Client: My target is an anti-sigma factor antagonist from Micromonosporaceae: MAAAHDDMQPITQEPARQLVEVSVTDPLDTSATPRVRALLDDAAALRPADLVVDMTACTYVDATGIGMLLDVHRKVWRDGGRLTLRNLSPKVARTLQLARVDRVLHVTGTAVGPANASS

My starting binder is a nanobody: QVQLVESGGGVVQPGRSLRLSCAASGFMANIVNMGWYRQAPGKQRELVARIFSNGLIKNYADSVKGRFTISRDNSKNTMYLQMNSLKPEDTAVYYCAALERLSDGSYKIHWGQGTQVTVSS

Computed backbone of the complex, before any changes:
């Protein structure tokens, strides 16, 4: 689907790159990852300075989901932006810590910030 | 045709809150996003916040991030802007806008008439 390029600039003048927030409402497993990846690619196409992914409704993540998050992180970083994950459940936060991606993926809001007390 | 009616503007003291509403009517199937823009005297109209039709992607100007929240109630075809921690710099006419994708692939912006927000001590 080529719709990702359709959501762009209004006719009026806009300021520089902005904050984009995305709500993930699916678990990040093999079956849902293609759908979530498409959503995140649409958000990243806006070339945000900050891309914030709200994980409040995301109860599960597996290796496929982690890989996808890392791919989006690299895409946003390449464009000069920053990916942030927010409102991770304790279970999801633990999974990211065990996978050793919490140093690459910036996390705020819940368990990972306090657990990484050296920040 | 798409029609947008804003409400909720007013005069408030700095630090207070307001909630703007934008009631939409007409055929909405081709609307790709809706948003709030503002225009202060002598300045150009600028984007404040935008929400995409899926409700999952939201976009904020740096000047309002952390203070303003855009949301949508699809059952009422109504979009909201919750404005917290208002500053005198937020004083402006606020416009609701909807971006329609036309059949030829081009875009049309629909505007409301605006609602005044004044933040003054």
């Amino acid at each position: 689907m080529a719709a990702a390029h359709d959501d762009m600039q209004p006719i009026t003048q806009e300021p520089a790159r902005q904050l984009v927030e995305v709500s993930v409402t699916d678990p990040l497993d093999t079956s849902a990852t293609p759908r979530v990846r498409a959503l995140l690619d649409d958000a990243a196409a806006l070339r945000p300075a900050d891309l914030v992914v709200d994980m409040t409704a995301c109860t599960y993540v597996d290796a496929t989901g982690i890989g996808m998050l890392l791919d989006v992180h690299r895409k946003v970083w390449r464009d000069g932006g920053r990916l942030t994950l927010r409102n991770l459940s304790p279970k999801v936060a633990r999974t990211l810590q065990l996978a050793r991606v919490d140093r690459v993926l910036h996390v705020t809001g819940t368990a990972v910030g306090p657990a990484n007390a050296s920040s | 045709q798409v029609q947008l009616v804003e409400s909720g503007g007013g005069v408030v003291q700095p630090g207070r809150s307001l909630r703007l509403s934008c009631a939409a009517s007409g055929f909405m199937a081709n609307i790709v996003n809706m948003g709030w823009y503002r225009q202060a005297p002598g300045k150009q109209r600028e984007l404040v916040a935008r929400i995409f039709s899926n409700g999952l992607i939201k976009n904020y100007a740096d000047s309002v991030k952390g203070r303003f929240t855009i949301s949508r109630d699809n059952s009422k075809n109504t979009m909201y802007l919750q404005m917290n921690s208002l500053k005198p710099e937020d004083t402006a006419v606020y416009y609701c806008a909807a971006l329609e994708r036309l059949s030829d692939g081009s875009y049309k912006i629909h505007w409301g008439q605006g609602t005044q927000v004044t933040v003054s001590s």

Where do they meet?

Consultant: Every structure and binding change here is computed rather than measured. Numbering is sequential along each chain, with no antibody scheme. The binder's CDR2 and adjoining framework pair backbone to backbone with the target strand spanning Gln18 to Ser23, while CDR2 side chains meet a target helix at Leu39, Asp42, Ala43 and Leu46. Each candidate is compared with the parent, the best design so far.

Client: Binder Leu56 shares a backbone hydrogen bond with target Ser23 and rests against Leu39. If I introduce Leu56Asp, does binding go down?

Consultant: Yes, predicted binding drops sharply, and no reliable pose emerges. A charge beside hydrophobic Leu39 is probably costly.

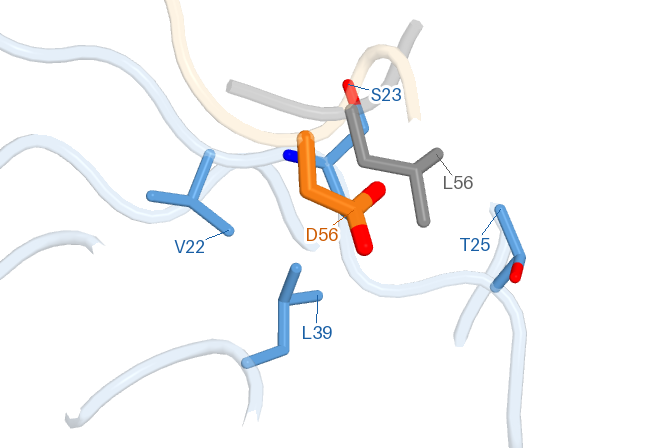
Leu56Asp overlaid on the parent's pose, with the old side chain gray, the new orange, and target Val22, Ser23, Thr25 and Leu39 blue. The close-ups each come from a single predicted structure, whose polar contacts are dashed; only those that persist from model to model count as bonds in the text.

Client: Binder Ser53 and Leu99 have no lasting contacts. Is binding better with Ser53Lys and Leu99Glu?

Consultant: Yes, it is predicted to be better, and both carry forward. The pose shifts and Glu99 grazes target Gln9 and Ile11, while Lys53 finds no steady partner. Neither swap can be credited alone.

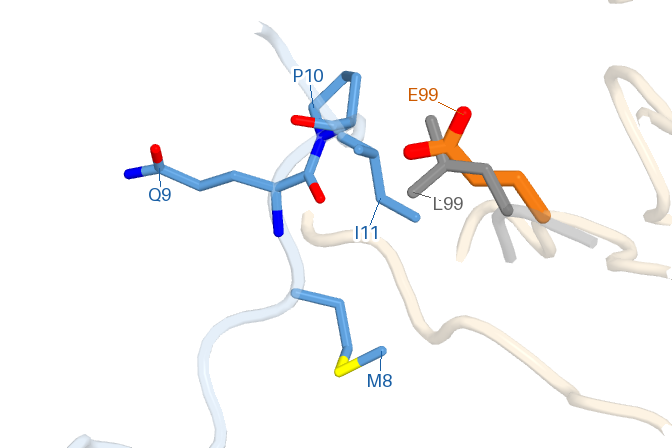
Leu99Glu with target Met8, Gln9, Pro10 and Ile11.

Client: Binder Ile57 nestles among target Val22, Leu39, Asp42 and Ala43. What is the expected affinity change for Ile57Tyr?

Consultant: A large decrease, with no dependable pose. The ring is probably too big for the space between strand and helix.

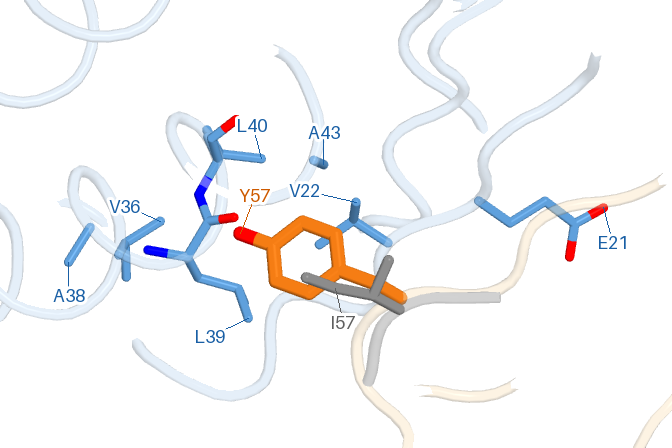
Ile57Tyr overlaid on the parent's pose, with target Val22, Leu39 and Ala43.

Client: Binder Lys58 pairs its backbone with target Glu21. Does Lys58Gly disrupt association?

Consultant: Yes, predicted association is badly disrupted, leaving no clear pose. Glycine may make the strand too flexible, and it removes a positive charge near Glu21.

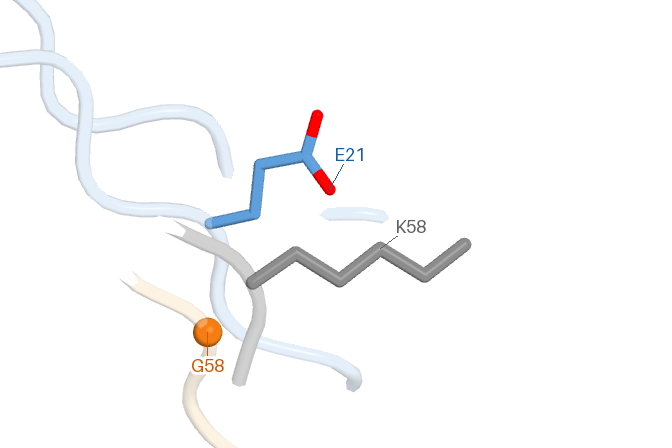
Lys58Gly with target Glu21.

Client: If I combine Leu56Asn and Lys58Trp, at those contacts with target Ser23, Leu39 and Glu21, does binding go down?

Consultant: Yes, modelled binding falls steeply, and the placement is uncertain. Losing leucine's hydrophobic surface or replacing the lysine could each be responsible.

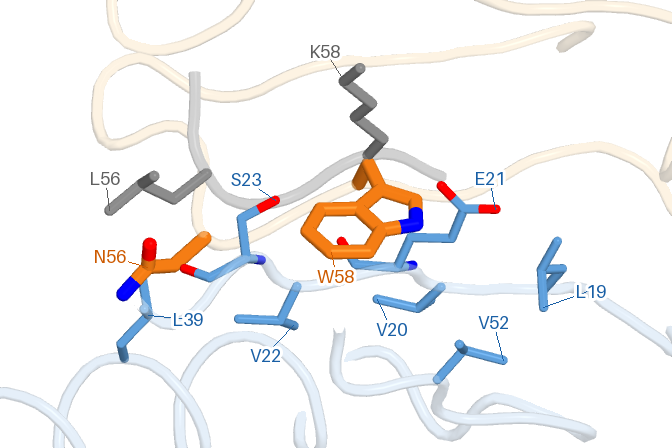
Leu56Asn and Lys58Trp overlaid on the parent's pose, with target Glu21, Ser23 and Leu39.

Client: In CDR3, Glu99 grazes target Gln9 and Ile11, and Ile109 lies against target Met8 and Ile11. Is binding better with Glu99Leu and Ile109Arg?

Consultant: No, it is predicted to be worse. The binder moves, Leu99 has no steady contact, Arg109 only brushes Ile11, and binder Tyr60 stops packing against target Leu19. Lost hydrophobic packing may explain it.

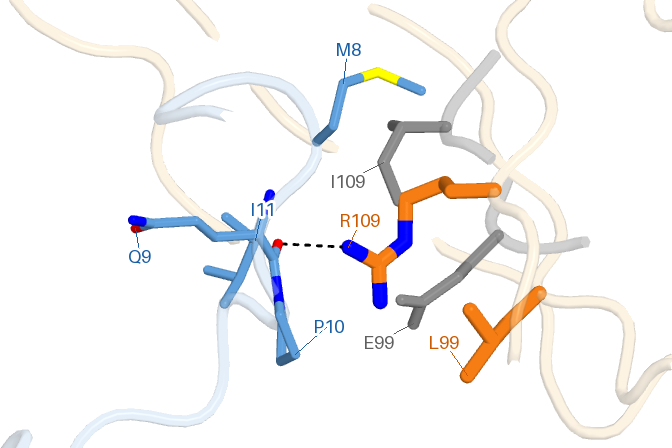
Glu99Leu and Ile109Arg with target Met8, Gln9 and Ile11.

Client: Binder Ser106 has no steady partner, and Tyr107 skims target Asp7 and Gln9. What affinity change is expected for Ser106Ala with Tyr107Gly?

Consultant: None to speak of, so the parent stays. Neither new residue engages the target, and in the altered pose binder Ile57 leaves target Val22. The tyrosine ring seems dispensable.

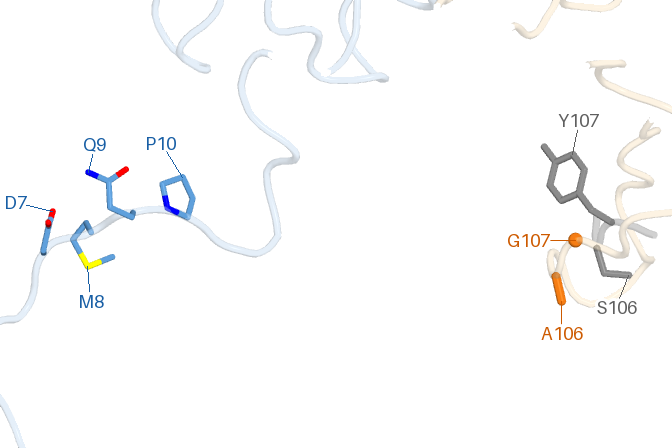
Ser106Ala and Tyr107Gly with target Asp7 through Pro10.

Client: Does Leu56Ile, where the leucine meets target Ser23 and Leu39, disrupt association?

Consultant: Yes, severely in the prediction, with no convincing pose. Hydrophobicity alone seems insufficient, and branching next to the backbone may fit poorly here.

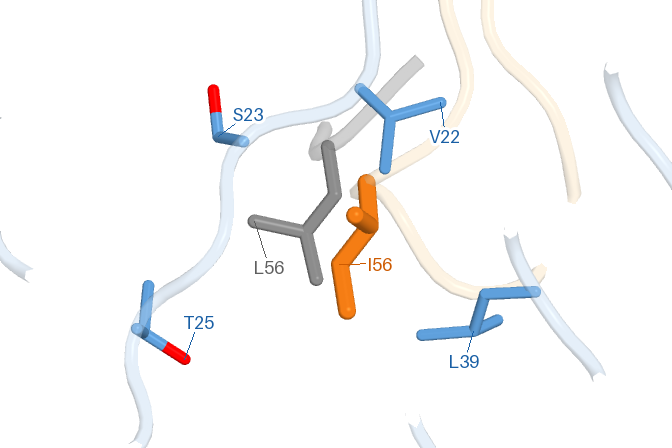
Leu56Ile with target Val22, Ser23, Thr25 and Leu39.

Client: Take the binder's unengaged Ser106 again, and Tyr107 skimming target Asp7 and Gln9. With Ser106Arg and Tyr107Trp, does binding go down?

Consultant: Yes, computed binding drops. The pose changes and neither larger side chain gains a hold, so the contacts offer no clear reason.

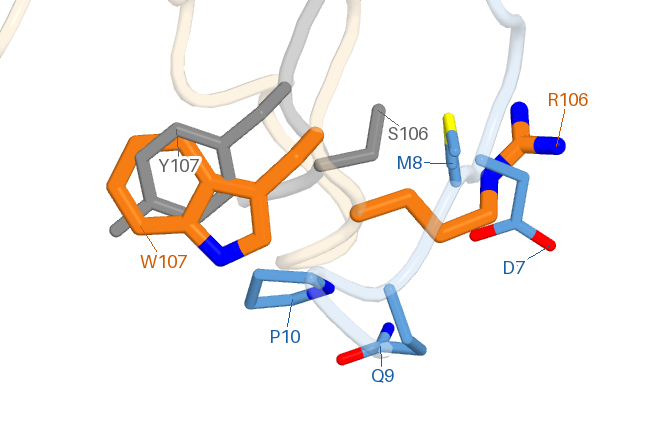
Ser106Arg and Tyr107Trp with target Asp7 through Pro10.

Client: Is binding better with Lys58Trp alone, at the backbone pairing with target Glu21?

Consultant: No, it is predicted to be far worse, without a reliable pose. Since glycine also fails, lysine's charge or long, slender shape probably matters, although its steady contact is through the backbone.

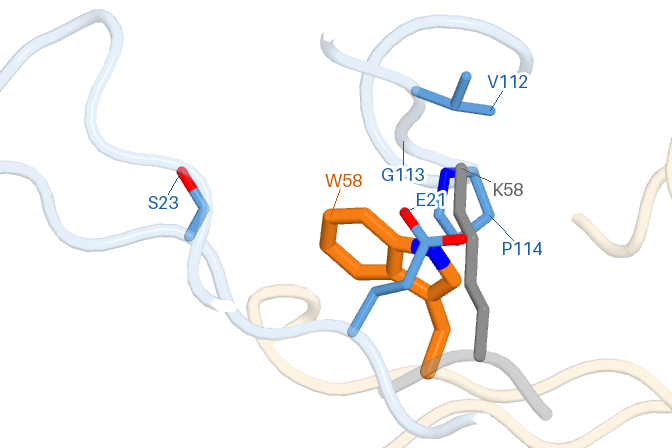
Lys58Trp with target Glu21, Ser23 and Val112.

Client: Binder Glu99 lightly meets target Gln9 and Ile11, while Lys108 has no regular contact. What is the expected affinity change for Glu99Trp with Lys108Ile?

Consultant: A decrease. The binder repositions, Trp99 just reaches target Glu14, and Ile108 stays unengaged. The added hydrophobic surface apparently finds little to cover.

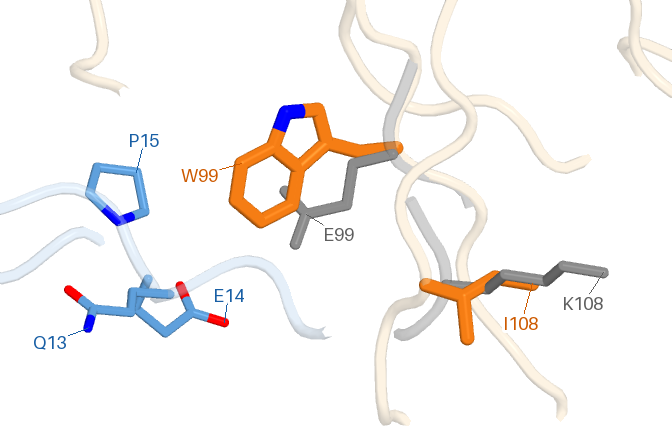
Glu99Trp and Lys108Ile, with the parent overlaid on the new pose, beside target Gln13, Glu14 and Pro15.

Client: Binder Phe52 leans on target Leu46, and Lys108 is unengaged. Do Phe52Tyr and Lys108Arg disrupt association?

Consultant: No, predicted association is essentially unaffected, and the parent stays. Tyr52 meets target Met8 and Leu46, while Arg108 finds no partner. In the shifted pose, binder Lys53 gains target Leu39 and a salt bridge to Asp42, but binder Ile57 loses Asp42 and Asn59 loses its bond to target Leu19. These changes may cancel.

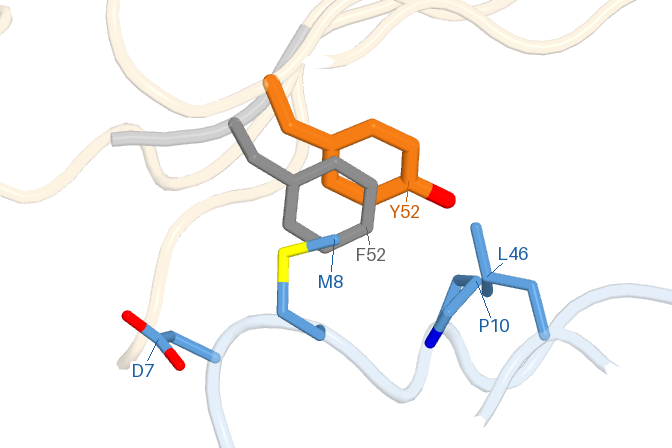
Phe52Tyr with target Asp7, Met8, Pro10 and Leu46.

Client: If I introduce Leu56Val, shortening the residue that meets target Ser23 and Leu39, does binding go down?

Consultant: Yes, predicted binding plunges, with no settled pose. Valine branches early like isoleucine, again suggesting that leucine's shape matters.

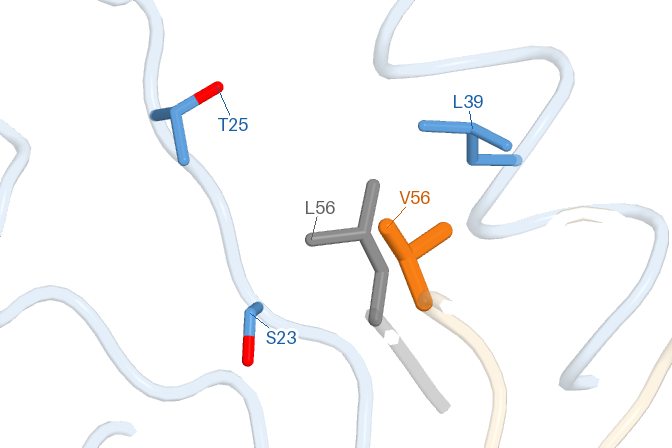
Leu56Val with target Ser23, Thr25 and Leu39.

Client: Binder Asn59 hydrogen-bonds to target Gln18 and the backbone of Leu19. Is binding better with Asn59Val?

Consultant: Yes, modelled binding improves, and this candidate becomes the parent. Val59 packs against target Gln18 and Val20, while binder Lys53 settles against target Leu39 and Asp42, forming a salt bridge with the latter. Valine's packing and preference for strands plausibly outweigh the lost hydrogen bonds.

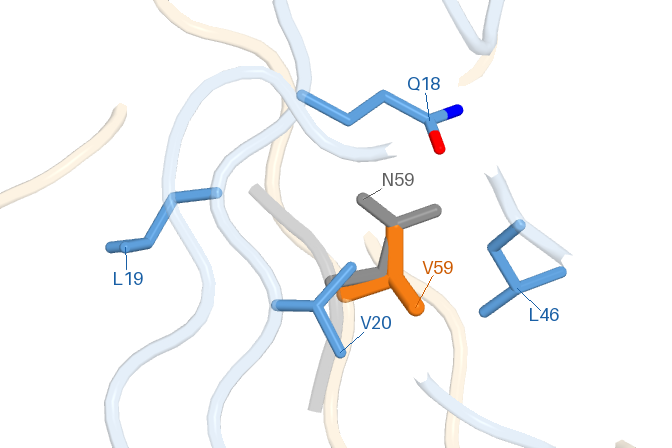
Asn59Val with target Gln18, Leu19, Val20 and Leu46.

Client: What affinity change is expected for Phe52Ile, which removes the ring resting on target Leu46?

Consultant: An increase, so the swap is kept. Ile52 only grazes Leu46, and the pose adjusts. A smaller residue may let CDR2 seat better, though the contacts don't establish that.

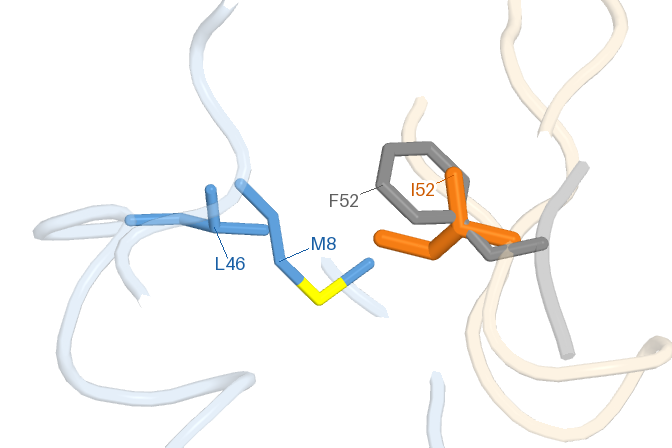
Phe52Ile, with the parent overlaid on the new pose, beside target Met8 and Leu46.

Client: Binder Arg50 has no lasting contact, and Ile57 sits against target Leu39 and Ala43. Do Arg50Phe and Ile57Leu disrupt association?

Consultant: Yes, predicted association weakens. Phe50 reaches target Met8 and Ile11, and Leu57 adds target Val20 and Val22. But the binder shifts and its Lys53 loses Leu39 and Asp42, salt bridge included, which may cost more than the new packing gives.

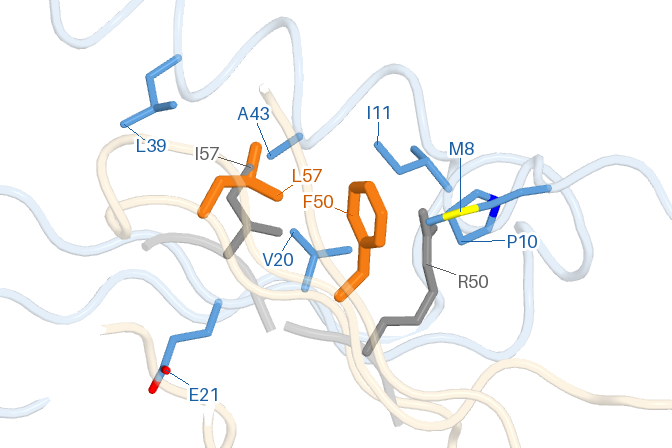
Arg50Phe and Ile57Leu with target Met8, Ile11, Val20, Leu39 and Ala43.

Client: Binder Leu56 still meets target Ser23 and Leu39. If I introduce Leu56Pro, does binding go down?

Consultant: Yes, computed binding drops. Pro56 keeps both contacts, but the pose moves and binder Lys53 no longer packs against target Leu39 and Asp42. The rigid ring may reposition the loop.

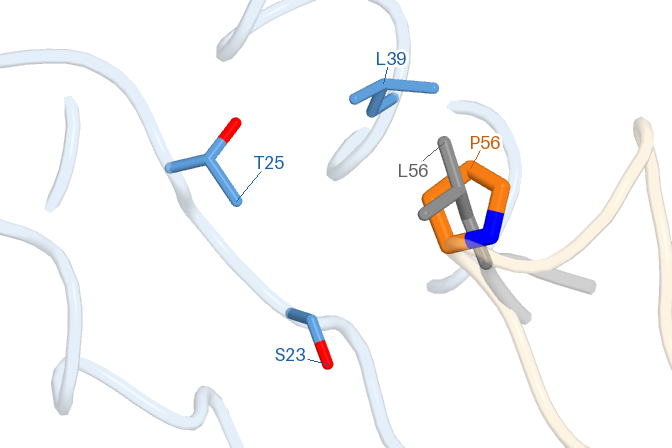
Leu56Pro with target Ser23, Thr25 and Leu39.

Client: Binder Lys58 pairs with target Glu21, while Glu99 now has no steady partner. Is binding better with Lys58Ser and Glu99Asp?

Consultant: No, the prediction is far worse, with no trustworthy pose. Earlier swaps make the lost lysine the likelier cause, though this candidate doesn't isolate it.

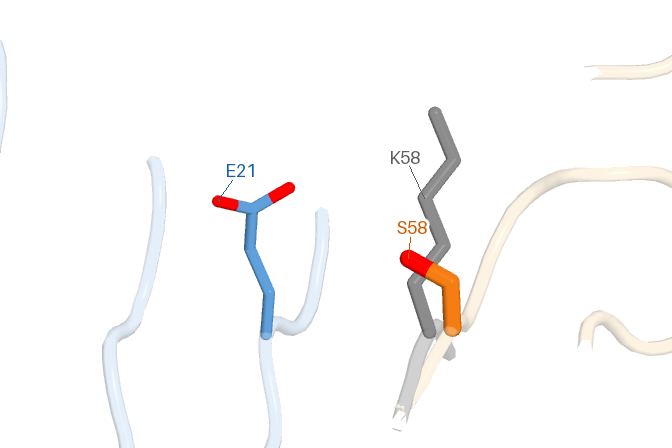
Lys58Ser overlaid on the parent's pose, with target Glu21.

Client: Binder Tyr107 and Ile109 now lack steady contacts too. What is the expected affinity change for Tyr107Glu with Ile109Lys?

Consultant: An increase, and both carry forward. The pose shifts, yet neither new residue engages the target, so the contacts leave this gain unexplained.

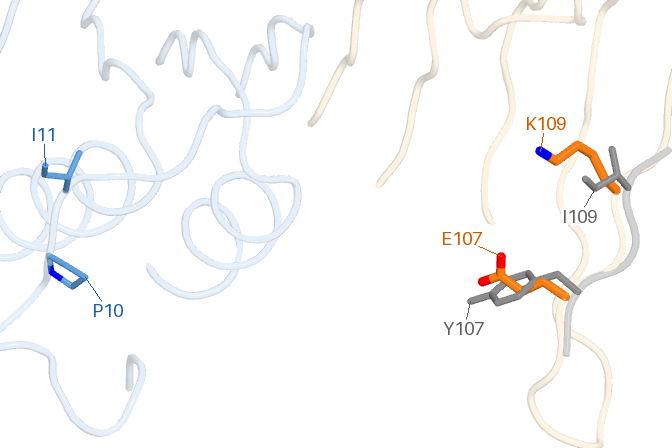
Tyr107Glu and Ile109Lys with target Pro10 and Ile11.

Client: Which design comes out best?

Consultant: That candidate, carrying Phe52Ile, Ser53Lys, Asn59Val, Leu99Glu, Tyr107Glu and Ile109Lys. It has a confidently modelled interface and is predicted to bind far better than the start: QVQLVESGGGVVQPGRSLRLSCAASGFMANIVNMGWYRQAPGKQRELVARIIKNGLIKVYADSVKGRFTISRDNSKNTMYLQMNSLKPEDTAVYYCAAEERLSDGSEKKHWGQGTQVTVSS

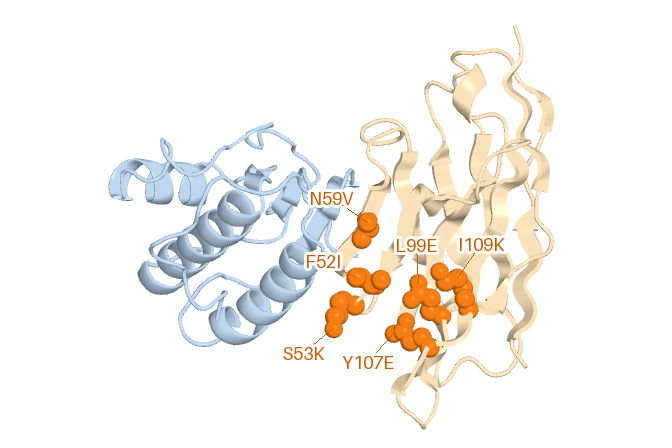
The final complex, with the target pale blue, the binder pale orange, and side chains that differ from the start as orange spheres.

Client: So what does this target want from a binder?

Consultant: The predictions favor extending its sheet, with the backbones of binder Leu56, Lys58, Tyr60 and Asp62 bonding to target Ser23, Glu21, Leu19 and Arg17, respectively. Binder Tyr60 and Lys65 also cover Leu19, and Lys65 forms a salt bridge with target Asp50, although Asp62 brings a like charge close to it. Those framework positions remain untested.

In CDR2, they favor leucine at 56 and isoleucine at 57 against the target helix, lysine at 58, valine at 59 against target Val20, isoleucine over phenylalanine at 52, and a lysine at 53 that can reach target Asp42. In CDR3, which ends up without steady contacts, they favor Glu99, Glu107 and Lys109, though only paired swaps support these.

They disfavor aspartate, early branching or proline at 56, a bulky ring at 57, and every tested replacement of Lys58. Extra hydrophobic contact also appears not to pay when it unseats CDR2 from its hold on the helix.